User: My target is the helicase ATP-binding domain of the Papaya ringspot virus genome polyprotein.

Its sequence is: EIAHSPEREFLVRGAVGSGKSTNLPFLLSKHGSVLLIEPTRPLCENVCKQLRGEPFHCNPTIRMRGLTAFGSTNITIMTSGFALHYYAHNIQQLRLFDFIIFDECHVIDSQAMAFYCLMEGNAIEKKILKVSATPPGREVEFSTQFPTKIVTE

My starting minibinder, 71 residues long, is: DAQARRAVRIITRGYARNLRLYERLMRLAPRSREAAEEARRVRRRMELLTEALRELMTGEQWEAFQARYLN

The predicted pose of the binder on its target:
Amino acid sequence: EIAHSPEREFLVRGAVGSGKSTNLPFLLSKHGSVLLIEPTRPLCENVCKQLRGEPFHCNPTIRMRGLTAFGSTNITIMTSGFALHYYAHNIQQLRLFDFIIFDECHVIDSQAMAFYCLMEGNAIEKKILKVSATPPGREVEFSTQFPTKIVTE
Amino acid sequence: DAQARRAVRIITRGYARNLRLYERLMRLAPRSREAAEEARRVRRRMELLTEALRELMTGEQWEAFQARYLN
Repeated sequence: EIAHSPEREFLVRGAVGSGKSTNLPFLLSKHGSVLLIEPTRPLCENVCKQLRGEPFHCNPTIRMRGLTAFGSTNITIMTSGFALHYYAHNIQQLRLFDFIIFDECHVIDSQAMAFYCLMEGNAIEKKILKVSATPPGREVEFSTQFPTKIVTE
Repeated sequence: DAQARRAVRIITRGYARNLRLYERLMRLAPRSREAAEEARRVRRRMELLTEALRELMTGEQWEAFQARYLN
């Protein structure tokens, strides 16, 4: 189980449409606070909508440029651009989260890469999950100083 | 804005680490297909970091970065 594993970084691979963008944050939220990073606003909105619906019935927080809607569930969804710019000014607030998920990590996203670099440089010691489609995409472009455990669904 | 300047410095150090790795890999690339492939990936990471840094930097910081790393 990822929540109890000694490893700090995970690559989670699965087929498109496998529900990883909703099931993973939902299950992890039972073990701690979750920050979910999406590359685009439509992805943030879609995941938020799915989590509000059946079977999850969550109320996540969603934040992006020009929009903040707080929710009661310990899942926070952000665009990578919002996360980079917000946490560049507020790095201490990342300590509120237990898990940080980079969704769609096979998609090239300079803002997510820079955010990861910012976390690494500030020694943020949280479990980092990188979620990618199968077969492998461009997720190997994420640089890491730590061993990454690959989990295939 | 001291926190923002610190963030830029940290991300720039990440860029510099990748630049050093890139230089090492390029020395091996003529003799190693694996090193050449990794060098390409590292170069792409550097391009992504440059893109993000341009968004975060002041004009003065960006000019300094360009002079040091891109010329």

What is the binding site like?

Reply: The site is mostly helical. The target offers a nonpolar surface of Leu84, Ala88, Met113, Ala114, Cys117 and Leu118, alongside polar His85, His89, Ser110, Gln111 and Glu120. The binder meets it with its first two helices. Below, residues numbered up to 71 are the binder's, and higher numbers are the target's. All structures and binding effects here are computed estimates that only experiments could confirm.

User: What does A52G do in the first round?

Reply: It is expected to enhance affinity and becomes the current lead. Either residue at this helix 2 position only grazes the target's Leu84, Ser110 and Ala114. Elsewhere, binder Ile11, Glu55 and Leu56 gain packing against Cys117, Gln111 and Ala88, respectively, while Leu49 leaves Ala114 and Glu51 loses its hydrogen bond to Ser110. Removing the methyl group may let the helices settle more favorably.

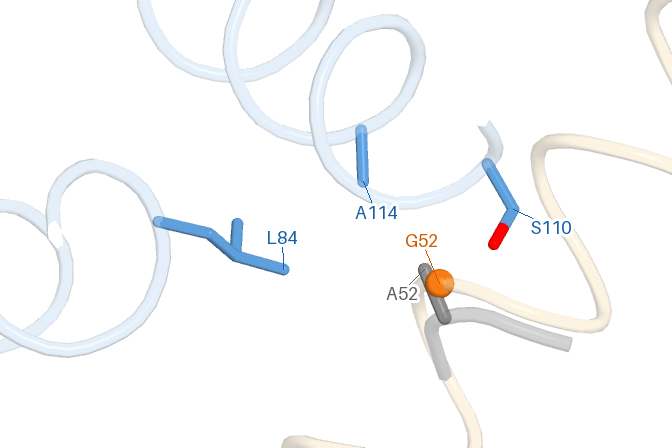
A52G beside Leu84, Ser110 and Ala114, with the old side chain gray, the new one orange and target residues blue. Throughout, dashed lines are the polar contacts of just the one model drawn; the description keeps to bonds found in a majority of the models.

User: And G14Q, in helix 1?

Reply: The design is less likely to bind, by the model. Glutamine rests against the target's Cys117, which glycine hardly reaches, but binder Ile11 loses Cys117 and Ile10 loses Leu118. The added bulk seems to displace existing nonpolar packing.

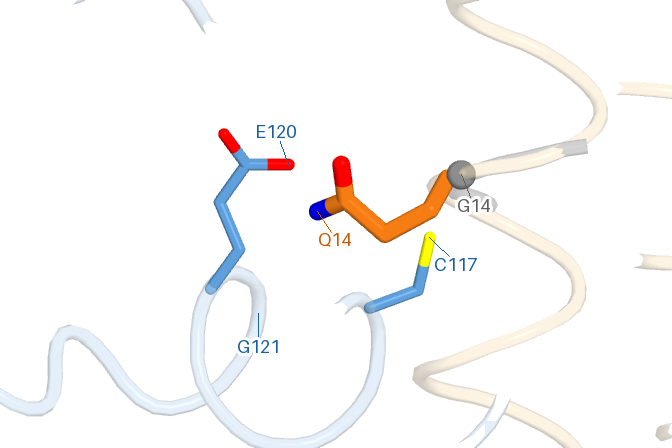
G14Q with target Cys117, Glu120 and Gly121.

User: How does D1E+A7F+R44H+L56R fare?

Reply: It is expected to reduce affinity greatly, and no reliable binding arrangement emerges. In the current lead, Asp1 hydrogen-bonds to the target's His89, Ala7 sits against Ala88, Arg44 forms a salt bridge with Glu141, and Leu56 covers Leu84, His85 and Ala88. Crowding at 7 or a buried charge at 56 could be responsible, but neither is isolated.

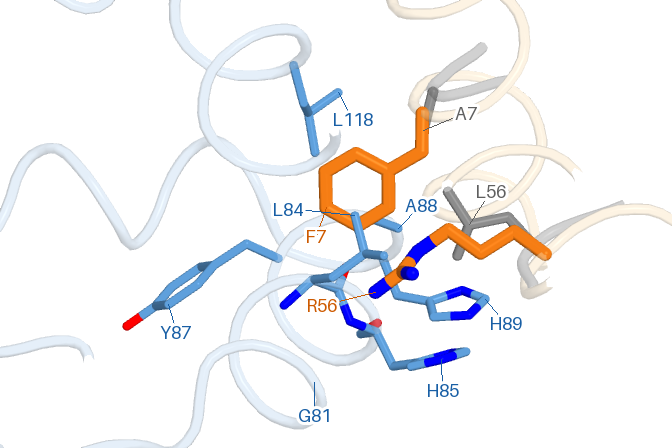
A7F and L56R, overlaid on the earlier pose, near target Leu84, His85, Ala88 and His89.

User: What about A7M+I10T+L49F+E55Y?

Reply: By the model, binding is far less likely, and the binder's placement is uncertain. The replacements alter Ala7 against the target's Ala88, Ile10 against Leu118 and Gly121, Leu49 against Met113 and Cys117, and Glu55, which hydrogen-bonds to His85 and Gln111. Three larger side chains and a smaller, more polar one may spoil the fit of both helices.

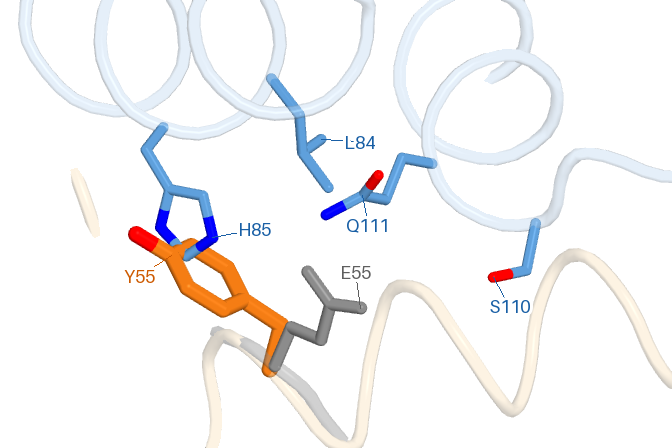
E55Y, overlaid on the earlier pose, near target His85 and Gln111.

User: What comes of Q3D+G52A?

Reply: This pair is expected to reduce affinity. Asp3 still leans on the target's His89 but lacks glutamine's hydrogen bond to its backbone. Ala52 contacts Ser110 and Leu49 regains Ala114, while Ile11 loses Cys117 and Arg45 trades hydrogen bonds to Glu141 and Ser143 for packing on Glu141. Since G52A reverses the first round, it is the likelier cause.

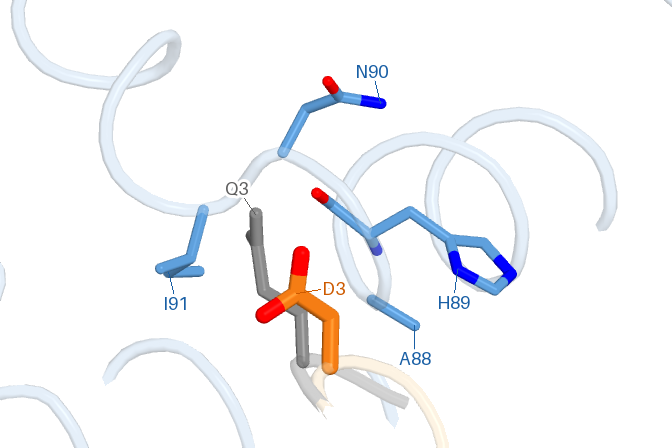
Q3D with target Ala88, His89, Asn90 and Ile91.

User: And A4H+G14F+R44N+E55A?

Reply: The model makes this variant less likely to bind. His4 gains packing on the target's His89, and Phe14 on Cys117, Glu120 and Gly121. However, the salt bridges from Arg44 to Glu141 and Arg17 to Glu120 disappear, as does Ile11's contact with Cys117. Ala55 bonds to His85 through its backbone but has no hydrogen bond to Gln111. The extra aromatic contact apparently cannot offset these losses.

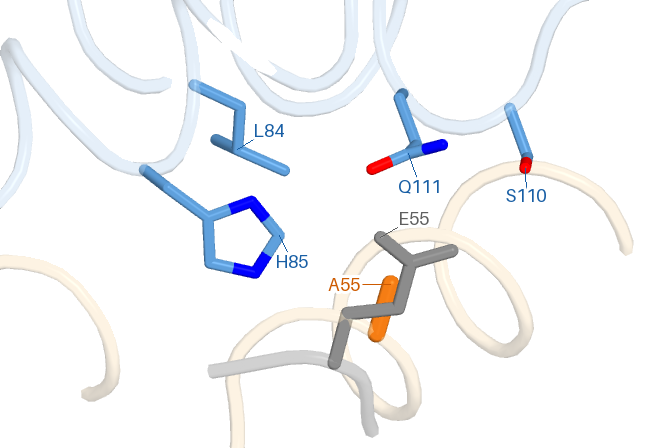
E55A with target Leu84, His85, Ser110 and Gln111.

User: What does G14Q+G52A+R54E+G59P do?

Reply: A large reduction in affinity is expected. Gln14 again meets the target's Cys117, while Ile10 loses Leu118 and Ile11 loses Ala114 and Cys117. Ala52 makes only glancing contact, and positions 54 and 59 have no lasting contact before or after. Two previously unfavorable choices coincide here, and proline might also disturb helix 3.

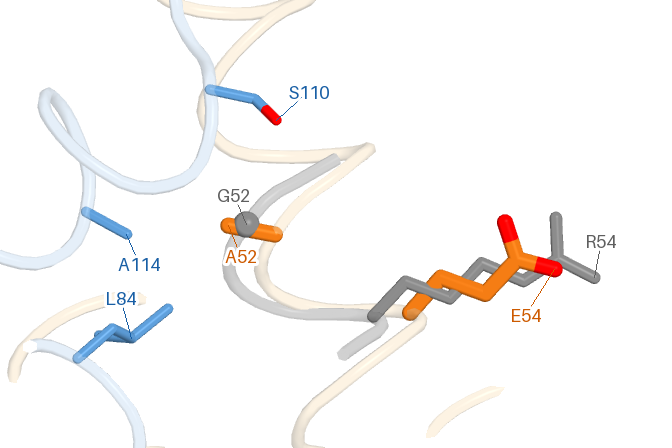
G52A and R54E with target Leu84, Ser110 and Ala114.

User: How about L49I+E51K, both in helix 2?

Reply: Together they are expected to enhance affinity, and both enter the current lead. Ile49 keeps leucine's contacts with the target's Met113 and Cys117, while Lys51 touches Ser110 less than glutamate does. In helix 1, Gln3 gains a hydrogen bond to the backbone of Ile91, and Arg6 packs against that residue. Isoleucine's branching may adjust the seating, but the two effects cannot be separated.

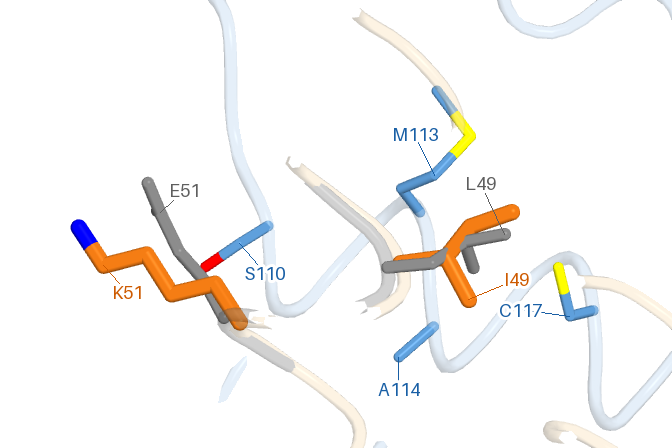
L49I and E51K with target Ser110, Met113, Ala114 and Cys117.

User: What does Q3D do alone?

Reply: Predicted affinity is essentially unchanged, so the current lead stays. Asp3 keeps the packing on the target's His89 but gives up hydrogen bonds to the backbone of His89, Asn90 and Ile91, while binder Asp1 gains one to His89. Glutamine's bonds seem dispensable or compensated, which supports G52A as the problem in the earlier pair.

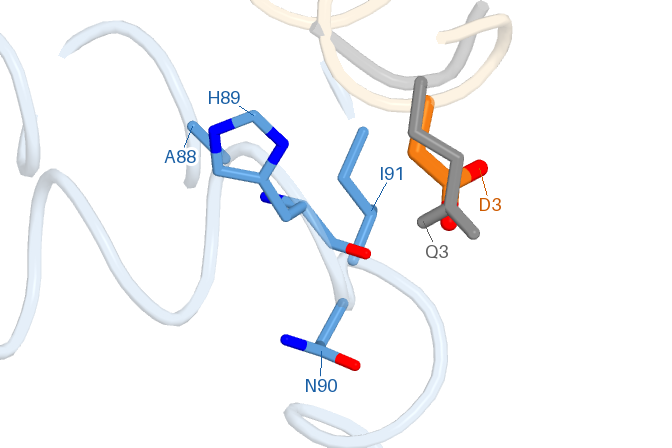
Q3D beside target His89, Asn90 and Ile91.

User: And the round with R45Y+I49V+L53R+E55I?

Reply: That design is much less likely to bind, by the model, which cannot place it dependably. In the current lead, Arg45 engages the target's Met113, Ser143 and Thr144, Ile49 covers Met113 and Cys117, Leu53 grazes Ala114, and Glu55 bonds to His85 and Gln111. An isoleucine side chain cannot make those hydrogen bonds, and Arg53 would bring charge near a nonpolar patch. Either could contribute.

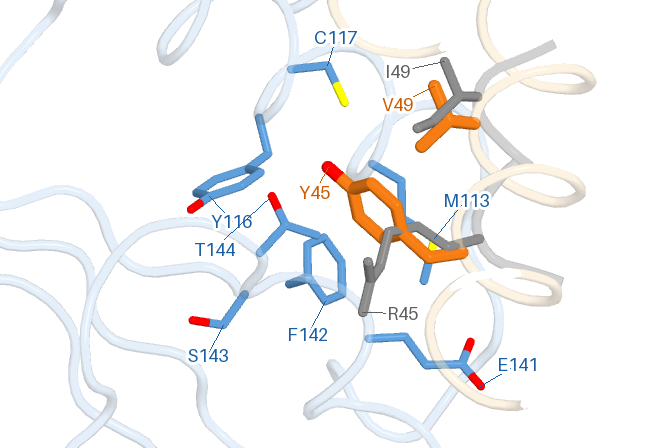
R45Y and I49V near target Met113, Cys117, Ser143 and Thr144.

User: What happens with Q3D+R6Q+E23R+Q61E?

Reply: Binding becomes more likely, by the model, and this is now the current lead. Asp3 and Gln6 keep packing against the target's His89 and Ile91, respectively, although position 3 loses its hydrogen bonds to the target backbone and position 6 its bond to Asn122. Positions 23 and 61 make no persistent target contact in either form. The contacts do not explain the gain.

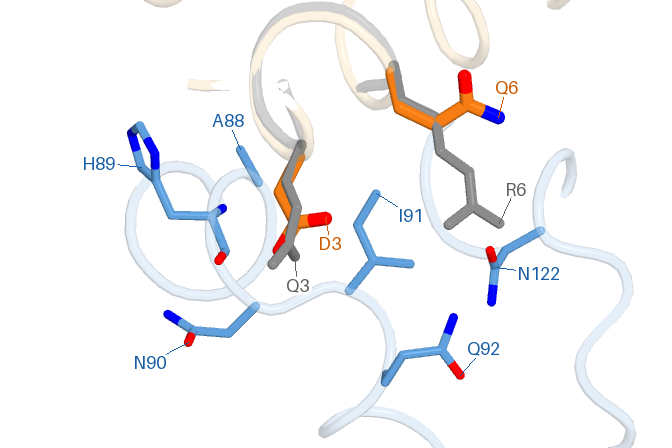
Q3D and R6Q near target His89, Ile91 and Asn122.

User: What about L48F+I49Q?

Reply: These replacements are expected to reduce affinity sharply, leaving no trustworthy pose. Binder Leu48 and Ile49 together cover the target's Ile108, Ser110, Met113 and Cys117. A rigid ring may not fit at 48, and a polar amide may be poorly satisfied on the greasy surface at 49.

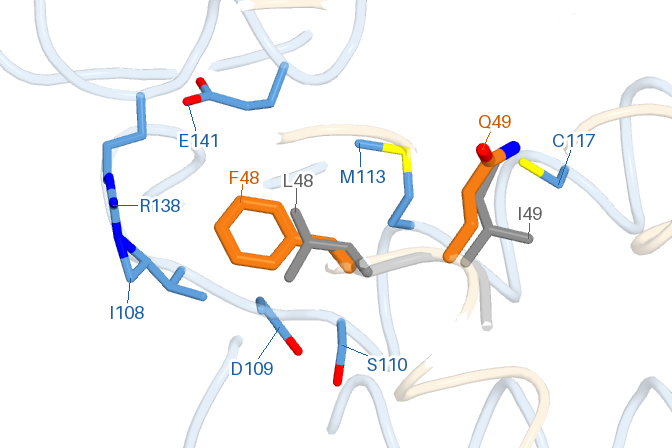
L48F and I49Q near target Ile108, Ser110, Met113 and Cys117.

User: And I49A+E55Y?

Reply: The model finds binding far less likely and settles on no clear arrangement. Alanine probably cannot fill Ile49's space against the target's Met113 and Cys117, while tyrosine removes the carboxylate that bonds to His85 and Gln111. Their separate costs are unknown.

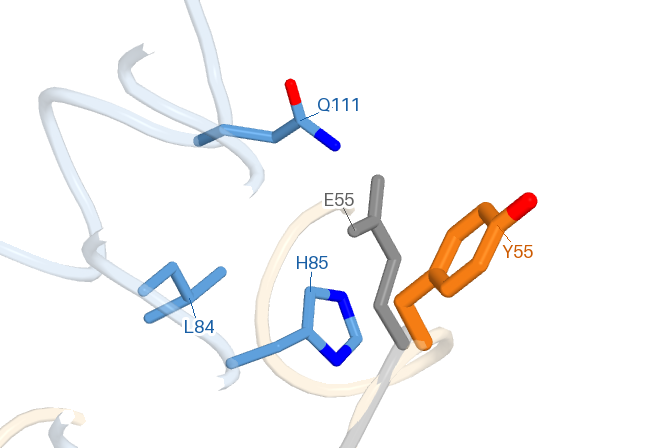
E55Y, overlaid on the earlier pose, with target Leu84, His85 and Gln111.

User: How does D3E+R40K+I49V+L56M compare?

Reply: It is expected to reduce affinity substantially. Glu3 and Val49 keep their predecessors' target partners, and position 40 has no steady one either way. Met56, however, retains only Leu84, losing His85 and Ala88. Hydrogen bonds from Ala4 to Ala88 and Glu55 to His85 also go, along with Gln6's packing on Ile91. Leucine's branched shape may matter at 56, though this round does not isolate it.

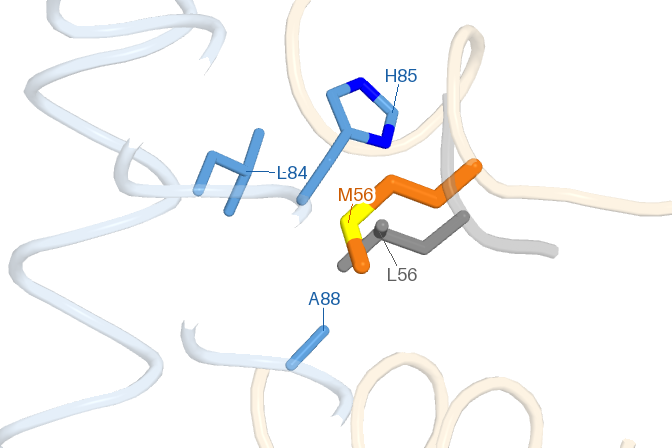
L56M with target Leu84, His85 and Ala88.

User: What does R17K do?

Reply: The design is about equally likely to bind, by the model, and the current lead keeps arginine. From helix 1, Arg17 forms a salt bridge with the target's Glu120, whereas lysine only brushes Glu120 and Gln145. That bridge appears to contribute little.

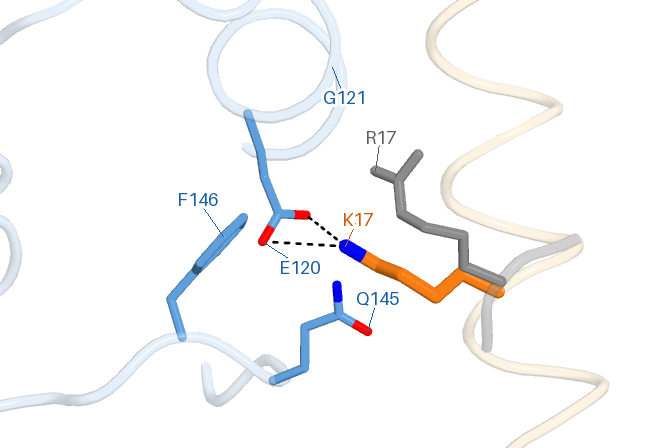
R17K near target Glu120 and Gln145.

User: What follows from D1L+A7M+I10N+R17H?

Reply: Affinity is expected to fall steeply, and the new contacts cannot be assigned with confidence. Asp1 scarcely meets the target's His89, and Arg17's bridge seems expendable. Suspicion therefore falls on enlarging Ala7 against Ala88 and Ile91, and on making Ile10 polar against Leu118 and Gly121.

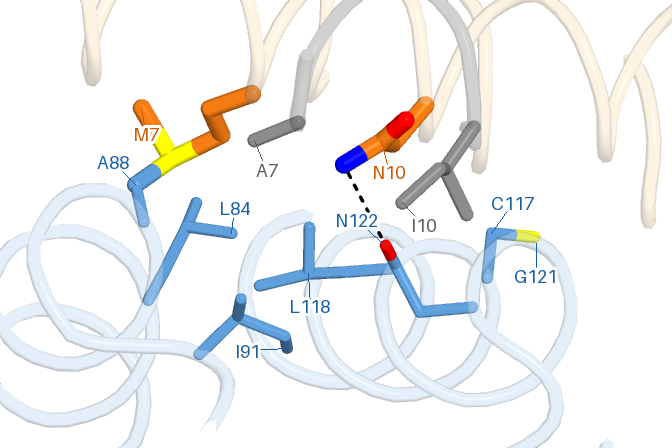
I10N and A7M near target Ala88, Ile91, Leu118 and Gly121.

User: And A7L+I49V?

Reply: By the model, this pair is far less likely to bind, with no convincing placement. Leucine may crowd the target's Ala88 and Ile91 where Ala7 fits, while valine offers Met113 and Cys117 less surface than Ile49. Valine keeps those contacts in an earlier variant, which hints at position 7, although that variant also fares badly.

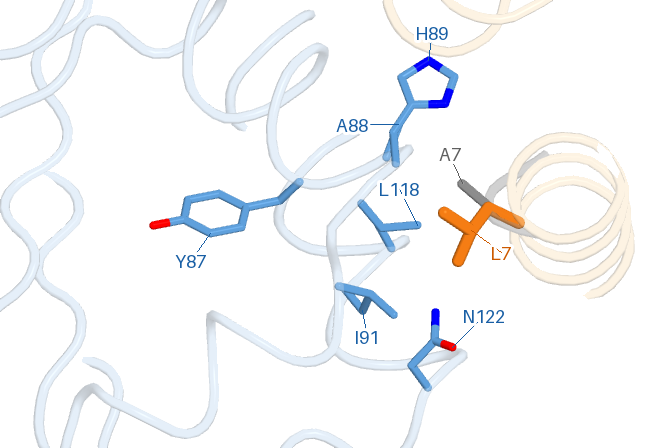
A7L near target Ala88, Ile91 and Leu118.

User: What about D1N+G14Q+L21E+G52A?

Reply: It is expected to reduce affinity by a wide margin. Position 1 still only skims the target's His89, and 21 has no steady contact. Gln14 and Ala52 gain packing on Cys117 and Ser110, but Ile49 loses Met113, and Glu55 loses its His85 hydrogen bond and Gln111 packing. Filling both glycine sites may prop the helices away from their partners.

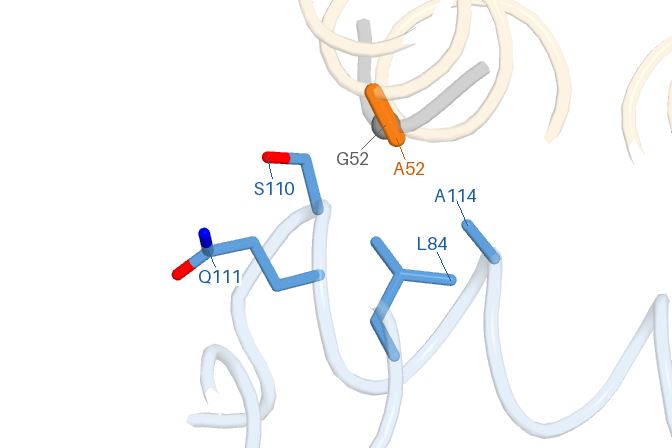
G52A with target Leu84, Ser110, Gln111 and Ala114.

User: Which design is best overall?

Reply: The current lead, carrying Q3D+R6Q+E23R+L49I+E51K+A52G+Q61E. By the model, it is far more likely to bind than the starting design, and its interface is confidently predicted.

Its sequence is: DADARQAVRIITRGYARNLRLYRRLMRLAPRSREAAEEARRVRRRMELITKGLRELMTGEEWEAFQARYLN

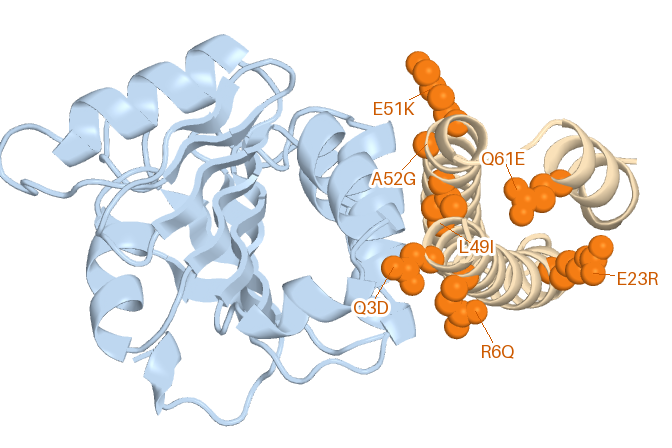
The final complex, with the target pale blue, the binder pale orange and side chains that differ from the start as orange spheres.

User: So what does this target want from a binder?

Reply: The predictions favor branched nonpolar side chains at the center: Ile10 and Ile11 around the target's Leu118, Leu48 and Ile49 around Met113, and Leu56 against Leu84, His85 and Ala88. They favor small residues beside these, namely Ala7, Gly14 and Gly52, and a hydrogen-bond acceptor, Glu55, facing His85 and Gln111. Binder position 3 accepts glutamine or aspartate, and 17 arginine or lysine.

They disfavor added bulk at 7, 14 and 52, polar residues at the nonpolar positions, and loss of the carboxylate at 55. Of these, only the glycine preferences rest on single replacements, and the rest are inferred from combinations. Above all, the predictions favor preserving the fit of both helices over adding a contact at its expense.